# Fitting a nanobody to a mixed hydrophobic and charged surface

A binder at this site has to cover exposed hydrophobic side chains, pair with polar backbone along the strands, and accommodate acidic and basic residues lying close together. The target is membrane-associated Zn-dependent protease 1 from Pseudomonas, possibly a single domain of it, and the binder is a nanobody (VHH). All structures and binding effects here come from calculation, not experiment.

Target sequence: MQSWAAGELHLNFHMGGSTNGSGFVGGTLINTGDEPVAHSYLVVTLLDAQCRPLRSVMESFDSIAAGQERSFRIAVGSDLKRYRLLSIKGFDAEGFELVAVDDSEAILKAREAEERAYCAQGKRSAAS

Starting nanobody: QVQLQESGGGLVQAGGSLRLSCAASGNISSFNRMGWYRQAPGKEREFVASILSVGNTYYADSVKGRFTISRDNAKNTVYLQMNSLKPEDTAVYYCAVQNYSGWRPSDYKEYWGQGTQVTVSS

Structure prediction before any mutation:
Amino acid sequence: MQSWAAGELHLNFHMGGSTNGSGFVGGTLINTGDEPVAHSYLVVTLLDAQCRPLRSVMESFDSIAAGQERSFRIAVGSDLKRYRLLSIKGFDAEGFELVAVDDSEAILKAREAEERAYCAQGKRSAAS
Amino acid sequence: QVQLQESGGGLVQAGGSLRLSCAASGNISSFNRMGWYRQAPGKEREFVASILSVGNTYYADSVKGRFTISRDNAKNTVYLQMNSLKPEDTAVYYCAVQNYSGWRPSDYKEYWGQGTQVTVSS
Repeated sequence: MQSWAAGELHLNFHMGGSTNGSGFVGGTLINTGDEPVAHSYLVVTLLDAQCRPLRSVMESFDSIAAGQERSFRIAVGSDLKRYRLLSIKGFDAEGFELVAVDDSEAILKAREAEERAYCAQGKRSAAS
Repeated sequence: QVQLQESGGGLVQAGGSLRLSCAASGNISSFNRMGWYRQAPGKEREFVASILSVGNTYYADSVKGRFTISRDNAKNTVYLQMNSLKPEDTAVYYCAVQNYSGWRPSDYKEYWGQGTQVTVSS
């Protein structure tokens, strides 16, 4: 038996941003597999200025065809300070879970020192 | 601001090859993601290929095995080698780049080129 045909969900990148003072988490999903990702979702955890968890926000997606890209912006309100990707999941038409990967993980890991400094700065601002 | 300069488009016979280039100019020293999109007459713009700063590459199913994306990080340039071209590859090809800061809000930075015409005759 050769390799199976399946969808495979990749989060190409994700980032926090702002449009007209409203915060969002944006990014791009792509299905790198040979079959559709029939249903998928992302969950992000919002953090305060001291990097403490506040709440989670979910965005779901309908079918993403093989080789198709899907851009998204998850509205998170006017006060996005920080976030973390909590979960990425994809499912085939029969409801079986597919491989789902955050391709930006290495890029974000390389920026860990900057994030630690940012979190420390937020704590100092809150104390004053 | 970043300006994107596309080159390498043209008219080619089916089965032929073209190499597209997209050079970014301006004050951005690196991009996290660069990619190619295309739009044929009467159709929606569609994804063709992308490459991340760490080297990962992605392709639309219709071009896998025929197209190769690469980048030269020092020149902020992305390339698209297009082999075994078919008439259905006829489109205006756009390059796009994103620069982002990751976990915290930042100004969203996304830039698009003007497009270069690729025409594949049968």

Numbering runs sequentially along each chain, without an antibody scheme. Changes are always in the binder. Each candidate is built from and compared with the reference, the best design so far.

## 1. Y100L and W103I

In CDR3, Y100 rests on target F13. W103 lies against target Y83, R84, L108 and E115 and shares a backbone hydrogen bond with Y83. With both rings replaced, computed binding goes down, and the starting design remains the reference. No reliable pose emerges, but the smaller aliphatic side chains plausibly cover less surface.

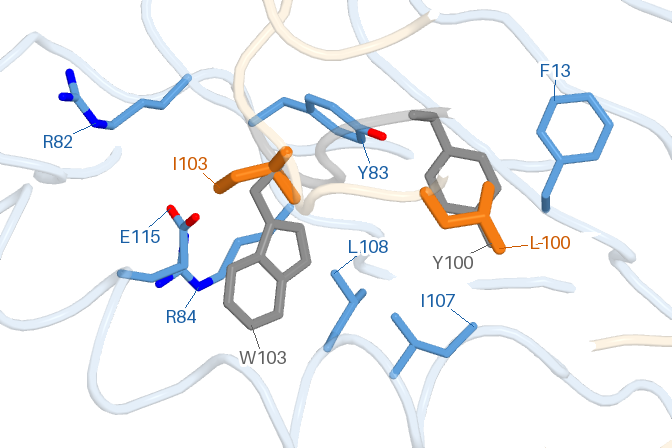
W103I and Y100L near target F13, Y83, R84 and L108, with old side chains gray, new ones orange and target residues blue. Throughout, dashed lines are the polar contacts of just the one model drawn; the discussion ignores those that don't recur across predictions.

## 2. R33L, S101L and G102Y

R33 in CDR1 hydrogen-bonds to target N12, touches F13 and forms a salt bridge with E69. S101 grazes target R111, while the backbone of G102 bonds to target G16 and Y83. Predicted binding is much weaker, and the candidate is dropped. Its placement is uncertain; lost polar contacts at 33 or crowding at 102 could be responsible.

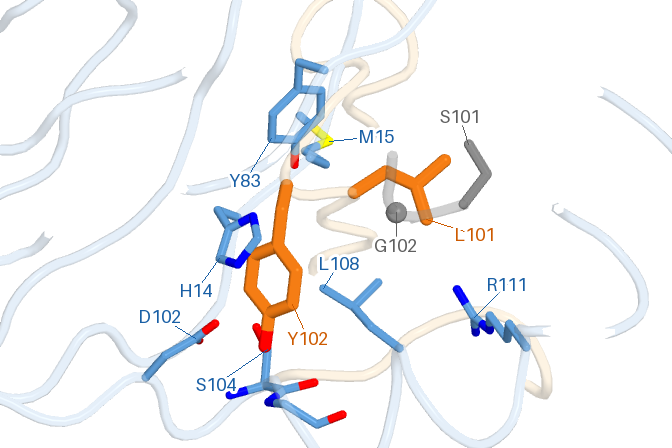
G102Y and S101L laid onto the reference pose, near target H14, M15, Y83 and R111.

## 3. L52R and Y58L

Both CDR2 residues meet target D103, L52 by contact and Y58 by a hydrogen bond. Y58 also covers target H10, N12, I30 and T32. The calculation strongly disfavors the pair, so the reference stands. Although arginine might be expected to suit a nearby aspartate, no dependable pose supports such a pairing.

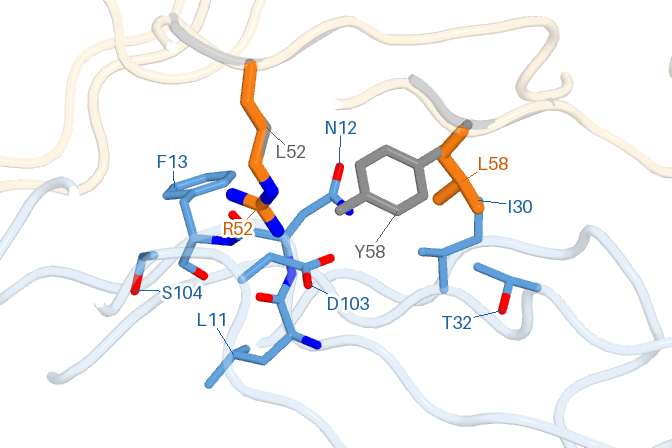
Y58L and L52R overlaid on the reference pose, beside target N12, I30, T32 and D103.

## 4. R104D and S106G

R104 forms salt bridges with E114 and E115 on the target helix and leans on Y118. S106 has no steady partner. This candidate comes out ahead in the prediction and becomes the reference.

D104 now forms a salt bridge with target R82, and G106 skims target G16 and G17. The backbone of binder S101 gains a bond to target R111, while binder S50 and G102 lose theirs to target N12 and Y83. The charge reversal may work because the loop can reach a basic partner, perhaps helped by glycine's flexibility, but the two effects are not separated.

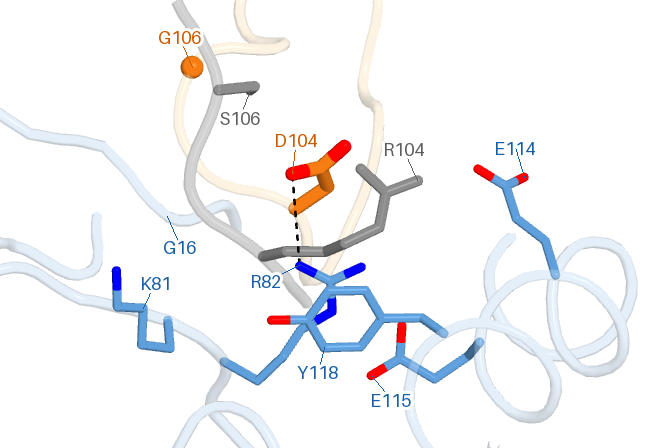
R104D and S106G with target G16, R82, E114 and E115.

## 5. Y58S, Y59F and G102K

Y58 spans the target patch of H10, N12, I30, T32 and D103, and Y59 brushes target G67. G102 sits lightly among target H14, M15, G16, Y83, L108 and R111. The result is a far poorer predicted binder, with no trustworthy pose, and is set aside. Serine would cover little of the patch, and lysine would bring bulk and positive charge close to target R111.

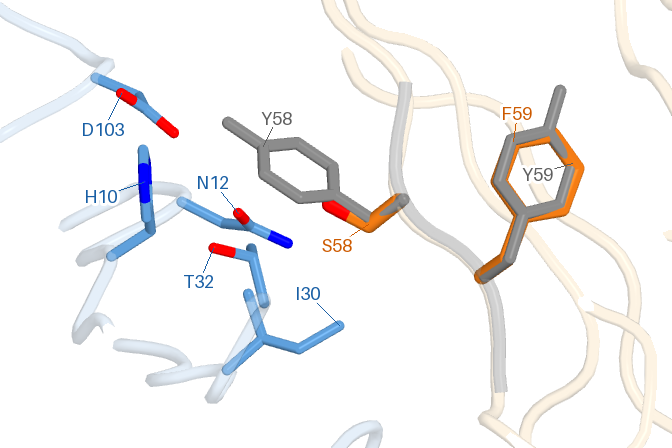
Y58S and Y59F placed on the reference pose, near target H10, N12, I30 and D103.

## 6. L52W, Y100F and Y108K

L52 contacts target D103, Y100 contacts target F13, S104 and I107, and Y108 lies on target F13 and M15. Computed binding drops sharply, and none of the changes is kept. The complex is too uncertain to assign a cause, though tryptophan may be too large at 52.

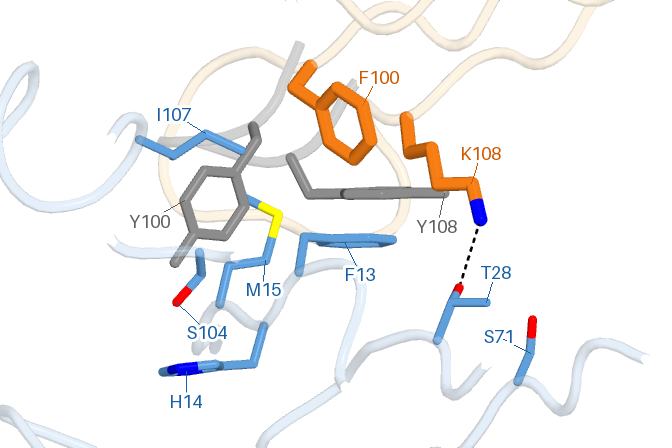
Y100F and Y108K beside target F13, M15, S104 and I107.

## 7. G102F, D104I and D107Y

G102 lies close to the target's H14–G16 strand segment, D104 pairs with target R82, and D107 just reaches target R111. The candidate falls far behind in the prediction and is discarded. The model cannot place it with confidence. Removing acidic groups near arginines could be costly, as could a ring in the space around the glycine.

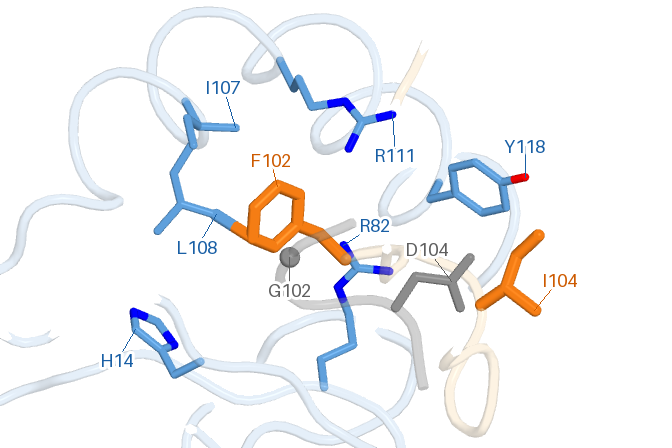
G102F and D104I among target H14, R82, L108 and R111.

## 8. Y58L

This time the tyrosine covering target H10, N12, I30 and T32 and bonding to D103 is changed alone. Predicted binding is about the same, and the reference keeps Y58.

Leucine retains target H10 and T32. Binder R33 and Y37 lose their polar links to target E69, while binder F47 and L52 pick up target T32 and I107, which may compensate. This points toward L52R as the problem in candidate 3, although the reference has changed since then.

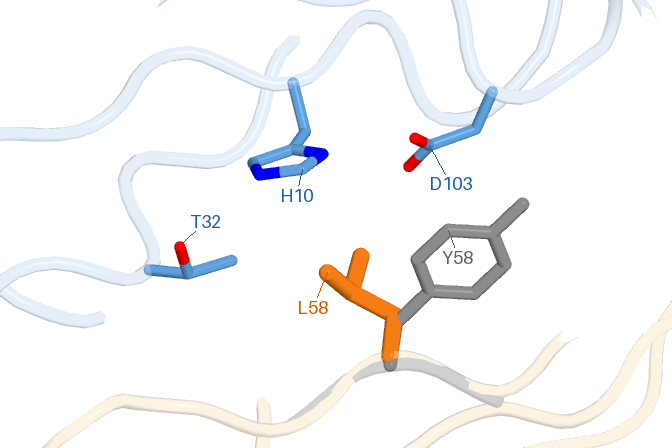
Y58L near target H10, T32 and D103, with the old binder laid onto the new pose.

## 9. Q98R, W103G and D104R

Q98 touches target F13, W103 covers target Y83, R84, L108 and E115, and D104 pairs with target R82. Computed binding goes down steeply, leaving the reference in place. No convincing pose is found. Glycine would vacate a broad contact area, and the restored arginine would lose the salt bridge to target R82.

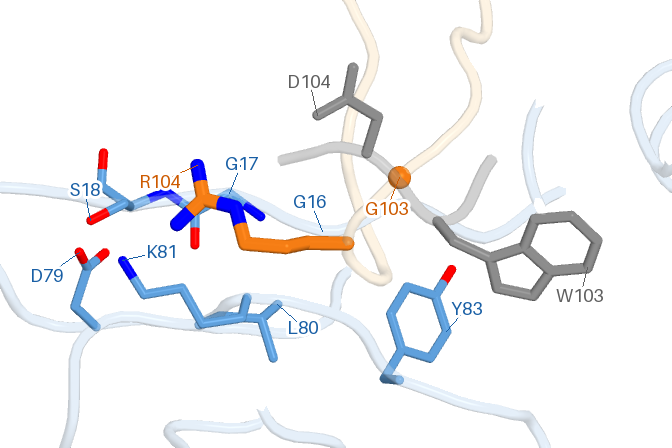
W103G and D104R superposed on the reference pose, near target G16, L80, K81 and Y83.

## 10. D107N and Y108Q

D107 has only a glancing contact with target R111, and Y108 rests on target F13 and M15. The pair is disfavored by the calculation and is not carried forward. Without a reliable pose, the loss of charge cannot be told apart from the loss of the ring.

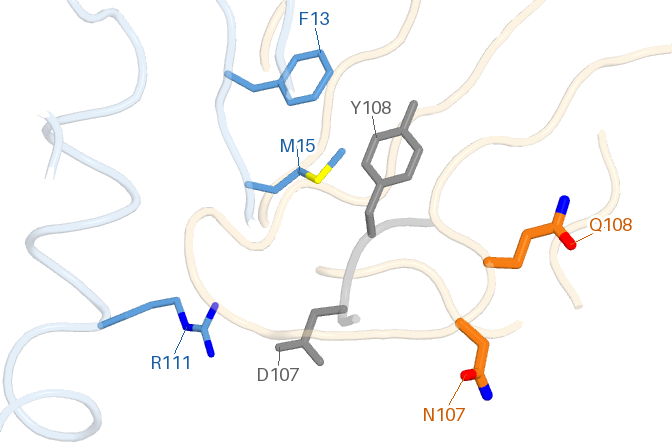
Y108Q and D107N on the reference pose, with target F13, M15 and R111.

## 11. L52Y, N56T and Y108V

L52 sits against target D103, which N56 also brushes, while Y108 covers target F13 and M15. Predicted binding is far weaker, so the reference is unchanged. The pose is unresolved. A ring at 52 recurs from candidate 6, but in both cases position 108 changes too.

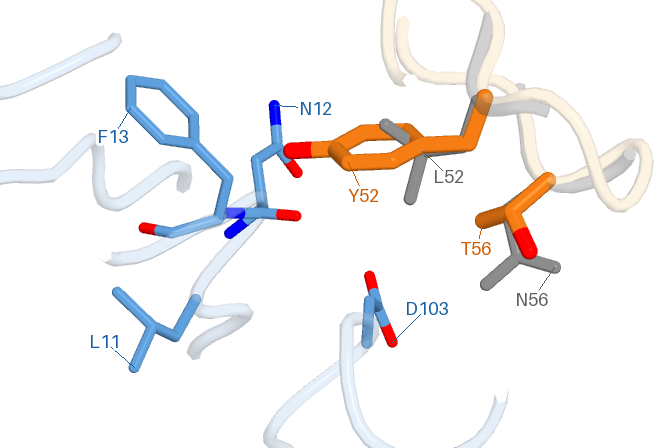
L52Y and N56T laid onto the reference pose, near target L11, N12, F13 and D103.

## 12. S101G, W103Y and P105I

S101 bonds through its backbone to target R111. W103 contacts target Y83, R84, L108 and E115, and P105 meets target G17, L80 and K81. Computed binding goes up, and this becomes the reference.

G101 keeps the bond to target R111. Y103 pairs backbone to backbone with target Y83 and also bonds to the backbone of L108. I105 lies along target L80–Y83 and forms a backbone bond with K81. Unlike proline, isoleucine has an amide hydrogen to donate, which probably helps the loop pair with this strand. Binder F31 also gains target I107, A110 and R111, so the credit cannot go to one change.

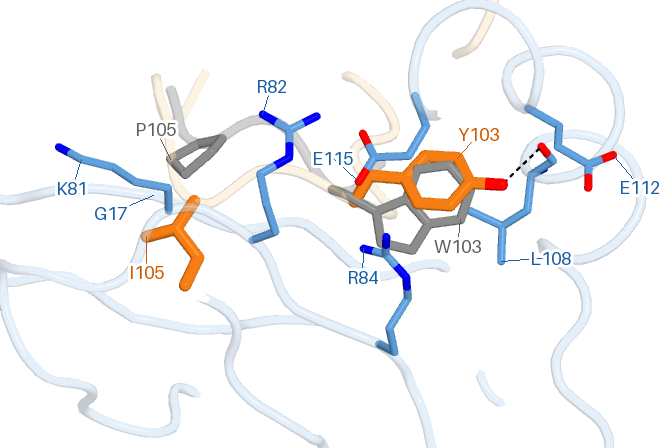
W103Y and P105I with target K81, R82, R84, L108 and E115.

## 13. Y103F and I105G

Y103 bonds to the backbones of target Y83 and L108, and I105 runs along target L80–Y83. This is a much poorer predicted binder, and the reference holds.

The backbone bonds to target Y83 and K81 survive. However, F103 lacks the bond to target L108, G105 loses the side-chain packing, and binder F31 leaves the helix. Backbone pairing alone appears insufficient.

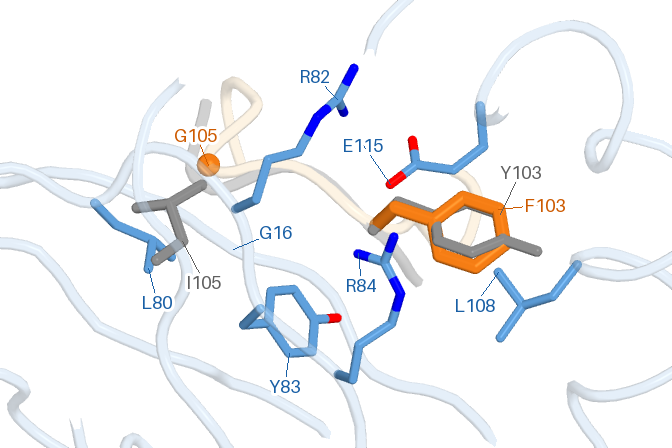
Y103F and I105G beside target L80, R82, Y83, R84 and L108.

## 14. S50Q

In this reference, S50 in CDR2 hydrogen-bonds to target N12. The longer polar side chain comes out behind in the prediction, so serine stays.

Q50 makes only faint contact with target N12, and binder F31 loses its hold on the helix as other residues move against it. Glutamine probably overshoots a partner that serine reaches comfortably, shifting the binder.

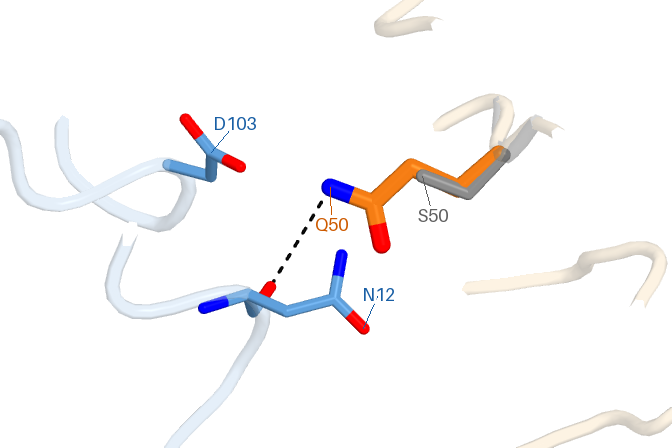
S50Q near target N12 and D103, with the old binder overlaid on the new pose.

## 15. L52A, V54P and G106R

L52 now touches target N12, V54 touches target I107, and G106 skims target G16–S18. The calculation heavily disfavors this set, which is dropped. No pose is well defined. Proline could distort CDR2, and arginine may not fit where glycine approaches the strand.

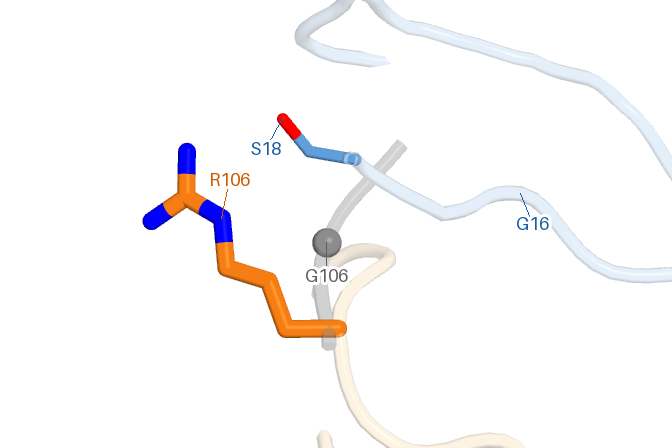
G106R next to target G16 and S18.

## 16. Y108Q

Y108 currently contacts target M15, F24 and R73 and hydrogen-bonds to R73. Predicted binding is stronger with glutamine, making this the new reference.

Q108 itself only grazes target S18. Nearby, the backbone of binder G106 bonds to target S18, and binder I105 reaches target V25, although binder Y103 loses its bond to target L108. Removing the ring may let this version of the loop settle closer. Candidate 10 contained the same change, but with D107N and an earlier CDR3, and either could explain the difference.

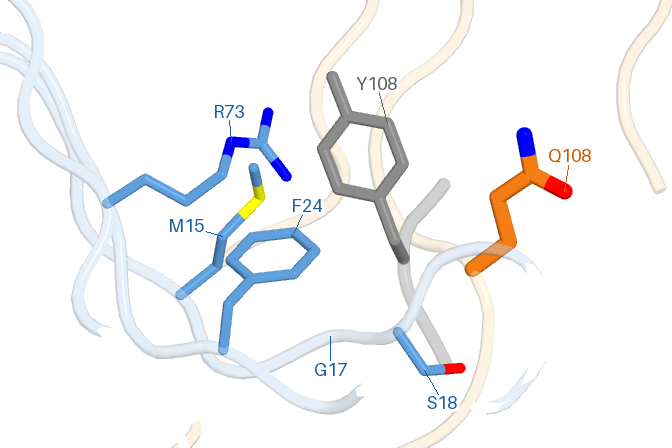
Y108Q with target M15, S18, F24 and R73.

## 17. F31Y, R33N and G101L

F31 touches target I107. R33 bonds to target N12, contacts F13 and pairs with E69, while G101 bonds through its backbone to target R111. The trio is favored by the calculation and becomes the reference.

Y31 spreads across target I107, A110 and R111. N33 keeps target N12 and F13 without the salt bridge. L101 retains the backbone bond and fills in against target F13, M15 and I107, as binder Y100 leaves F13 and I107. Covering this hydrophobic patch is a plausible source of the gain, though no change is isolated. Leucine at 101 also appeared in candidate 2, whose loss may therefore reflect its other changes or the earlier loop.

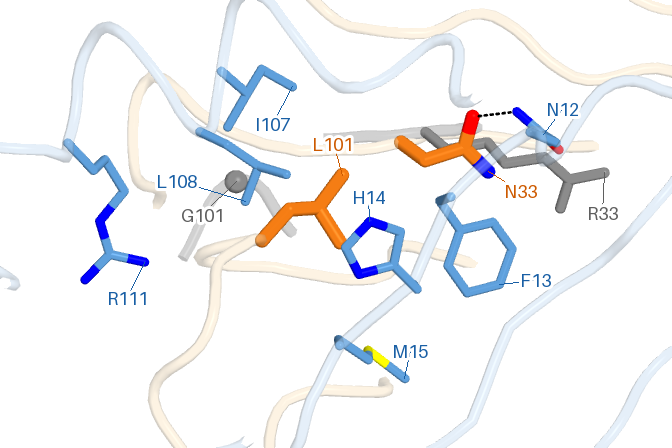
G101L and R33N among target N12, F13, M15, I107 and R111.

## 18. G102M and Y103Q

The backbones of G102 and Y103 both bond to target Y83, and Y103 also contacts target R84, L108 and E115. Computed binding goes down, and both changes are discarded.

M102 reaches target R111, E114, E115 and Y118 but gives up the bond to Y83. Q103 keeps its backbone pairing and loses target E115. Binder L101 loses target M15 and its bond to R111, suggesting that the new contacts come at the price of a displaced loop.

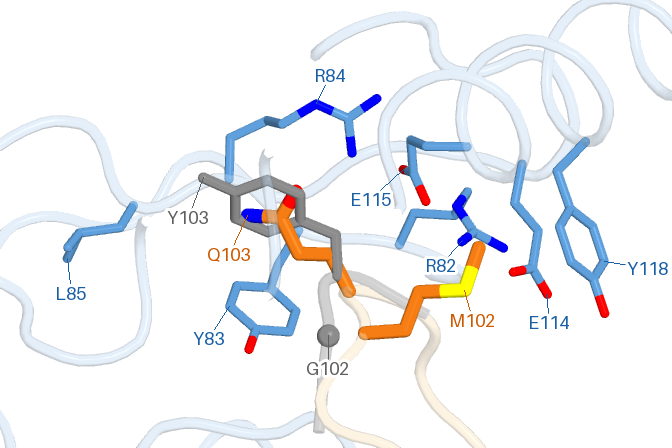
Y103Q and G102M near target Y83, R84, E114, E115 and Y118.

## The resulting design

Candidate 17 is the best overall, with a confidently modelled interface and far stronger predicted binding than the start. It carries F31Y, R33N, S101L, W103Y, R104D, P105I, S106G and Y108Q.

Final nanobody: QVQLQESGGGLVQAGGSLRLSCAASGNISSYNNMGWYRQAPGKEREFVASILSVGNTYYADSVKGRFTISRDNAKNTVYLQMNSLKPEDTAVYYCAVQNYLGYDIGDQKEYWGQGTQVTVSS

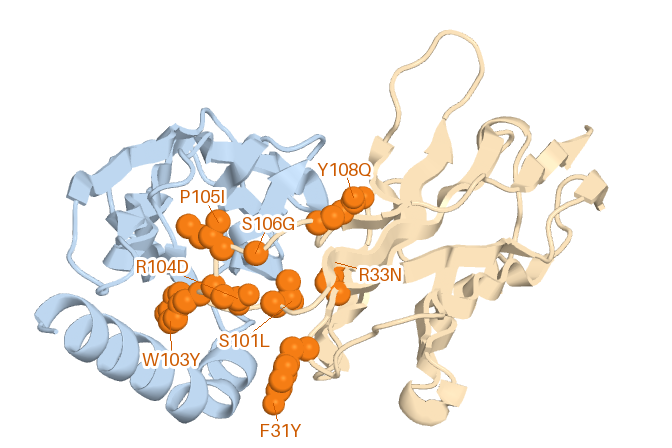
The whole final complex, with the target pale blue, the binder pale orange and side chains that differ from the start as orange spheres.

## What the target wants from a binder

The predictions favor a CDR3 that pairs with the target's strand backbone and adds side-chain packing. Leucine at 101 covers target F13, M15 and I107. Tyrosine at 103 pairs with target Y83 and lies against R84, L108 and E115. Isoleucine at 105 pairs with target K81 and reaches V25, V76 and L80. Between them, aspartate at 104 suits the target's arginines, ending up against R82 and salt-bridged to R111. With this loop, glutamine is favored over tyrosine at 108.

Outside CDR3, the predictions favor an aromatic residue at 31 against the target helix and short polar side chains at 33 and 50 for target N12. Y58 covers target I30 and T32 and bonds to D103, though leucine is tolerated in the one direct comparison.

Lengthening S50 to glutamine is disfavored. So is every candidate that replaces G102 or L52, or puts a nonaromatic residue at 103, though these always come with other changes and the warnings are less certain.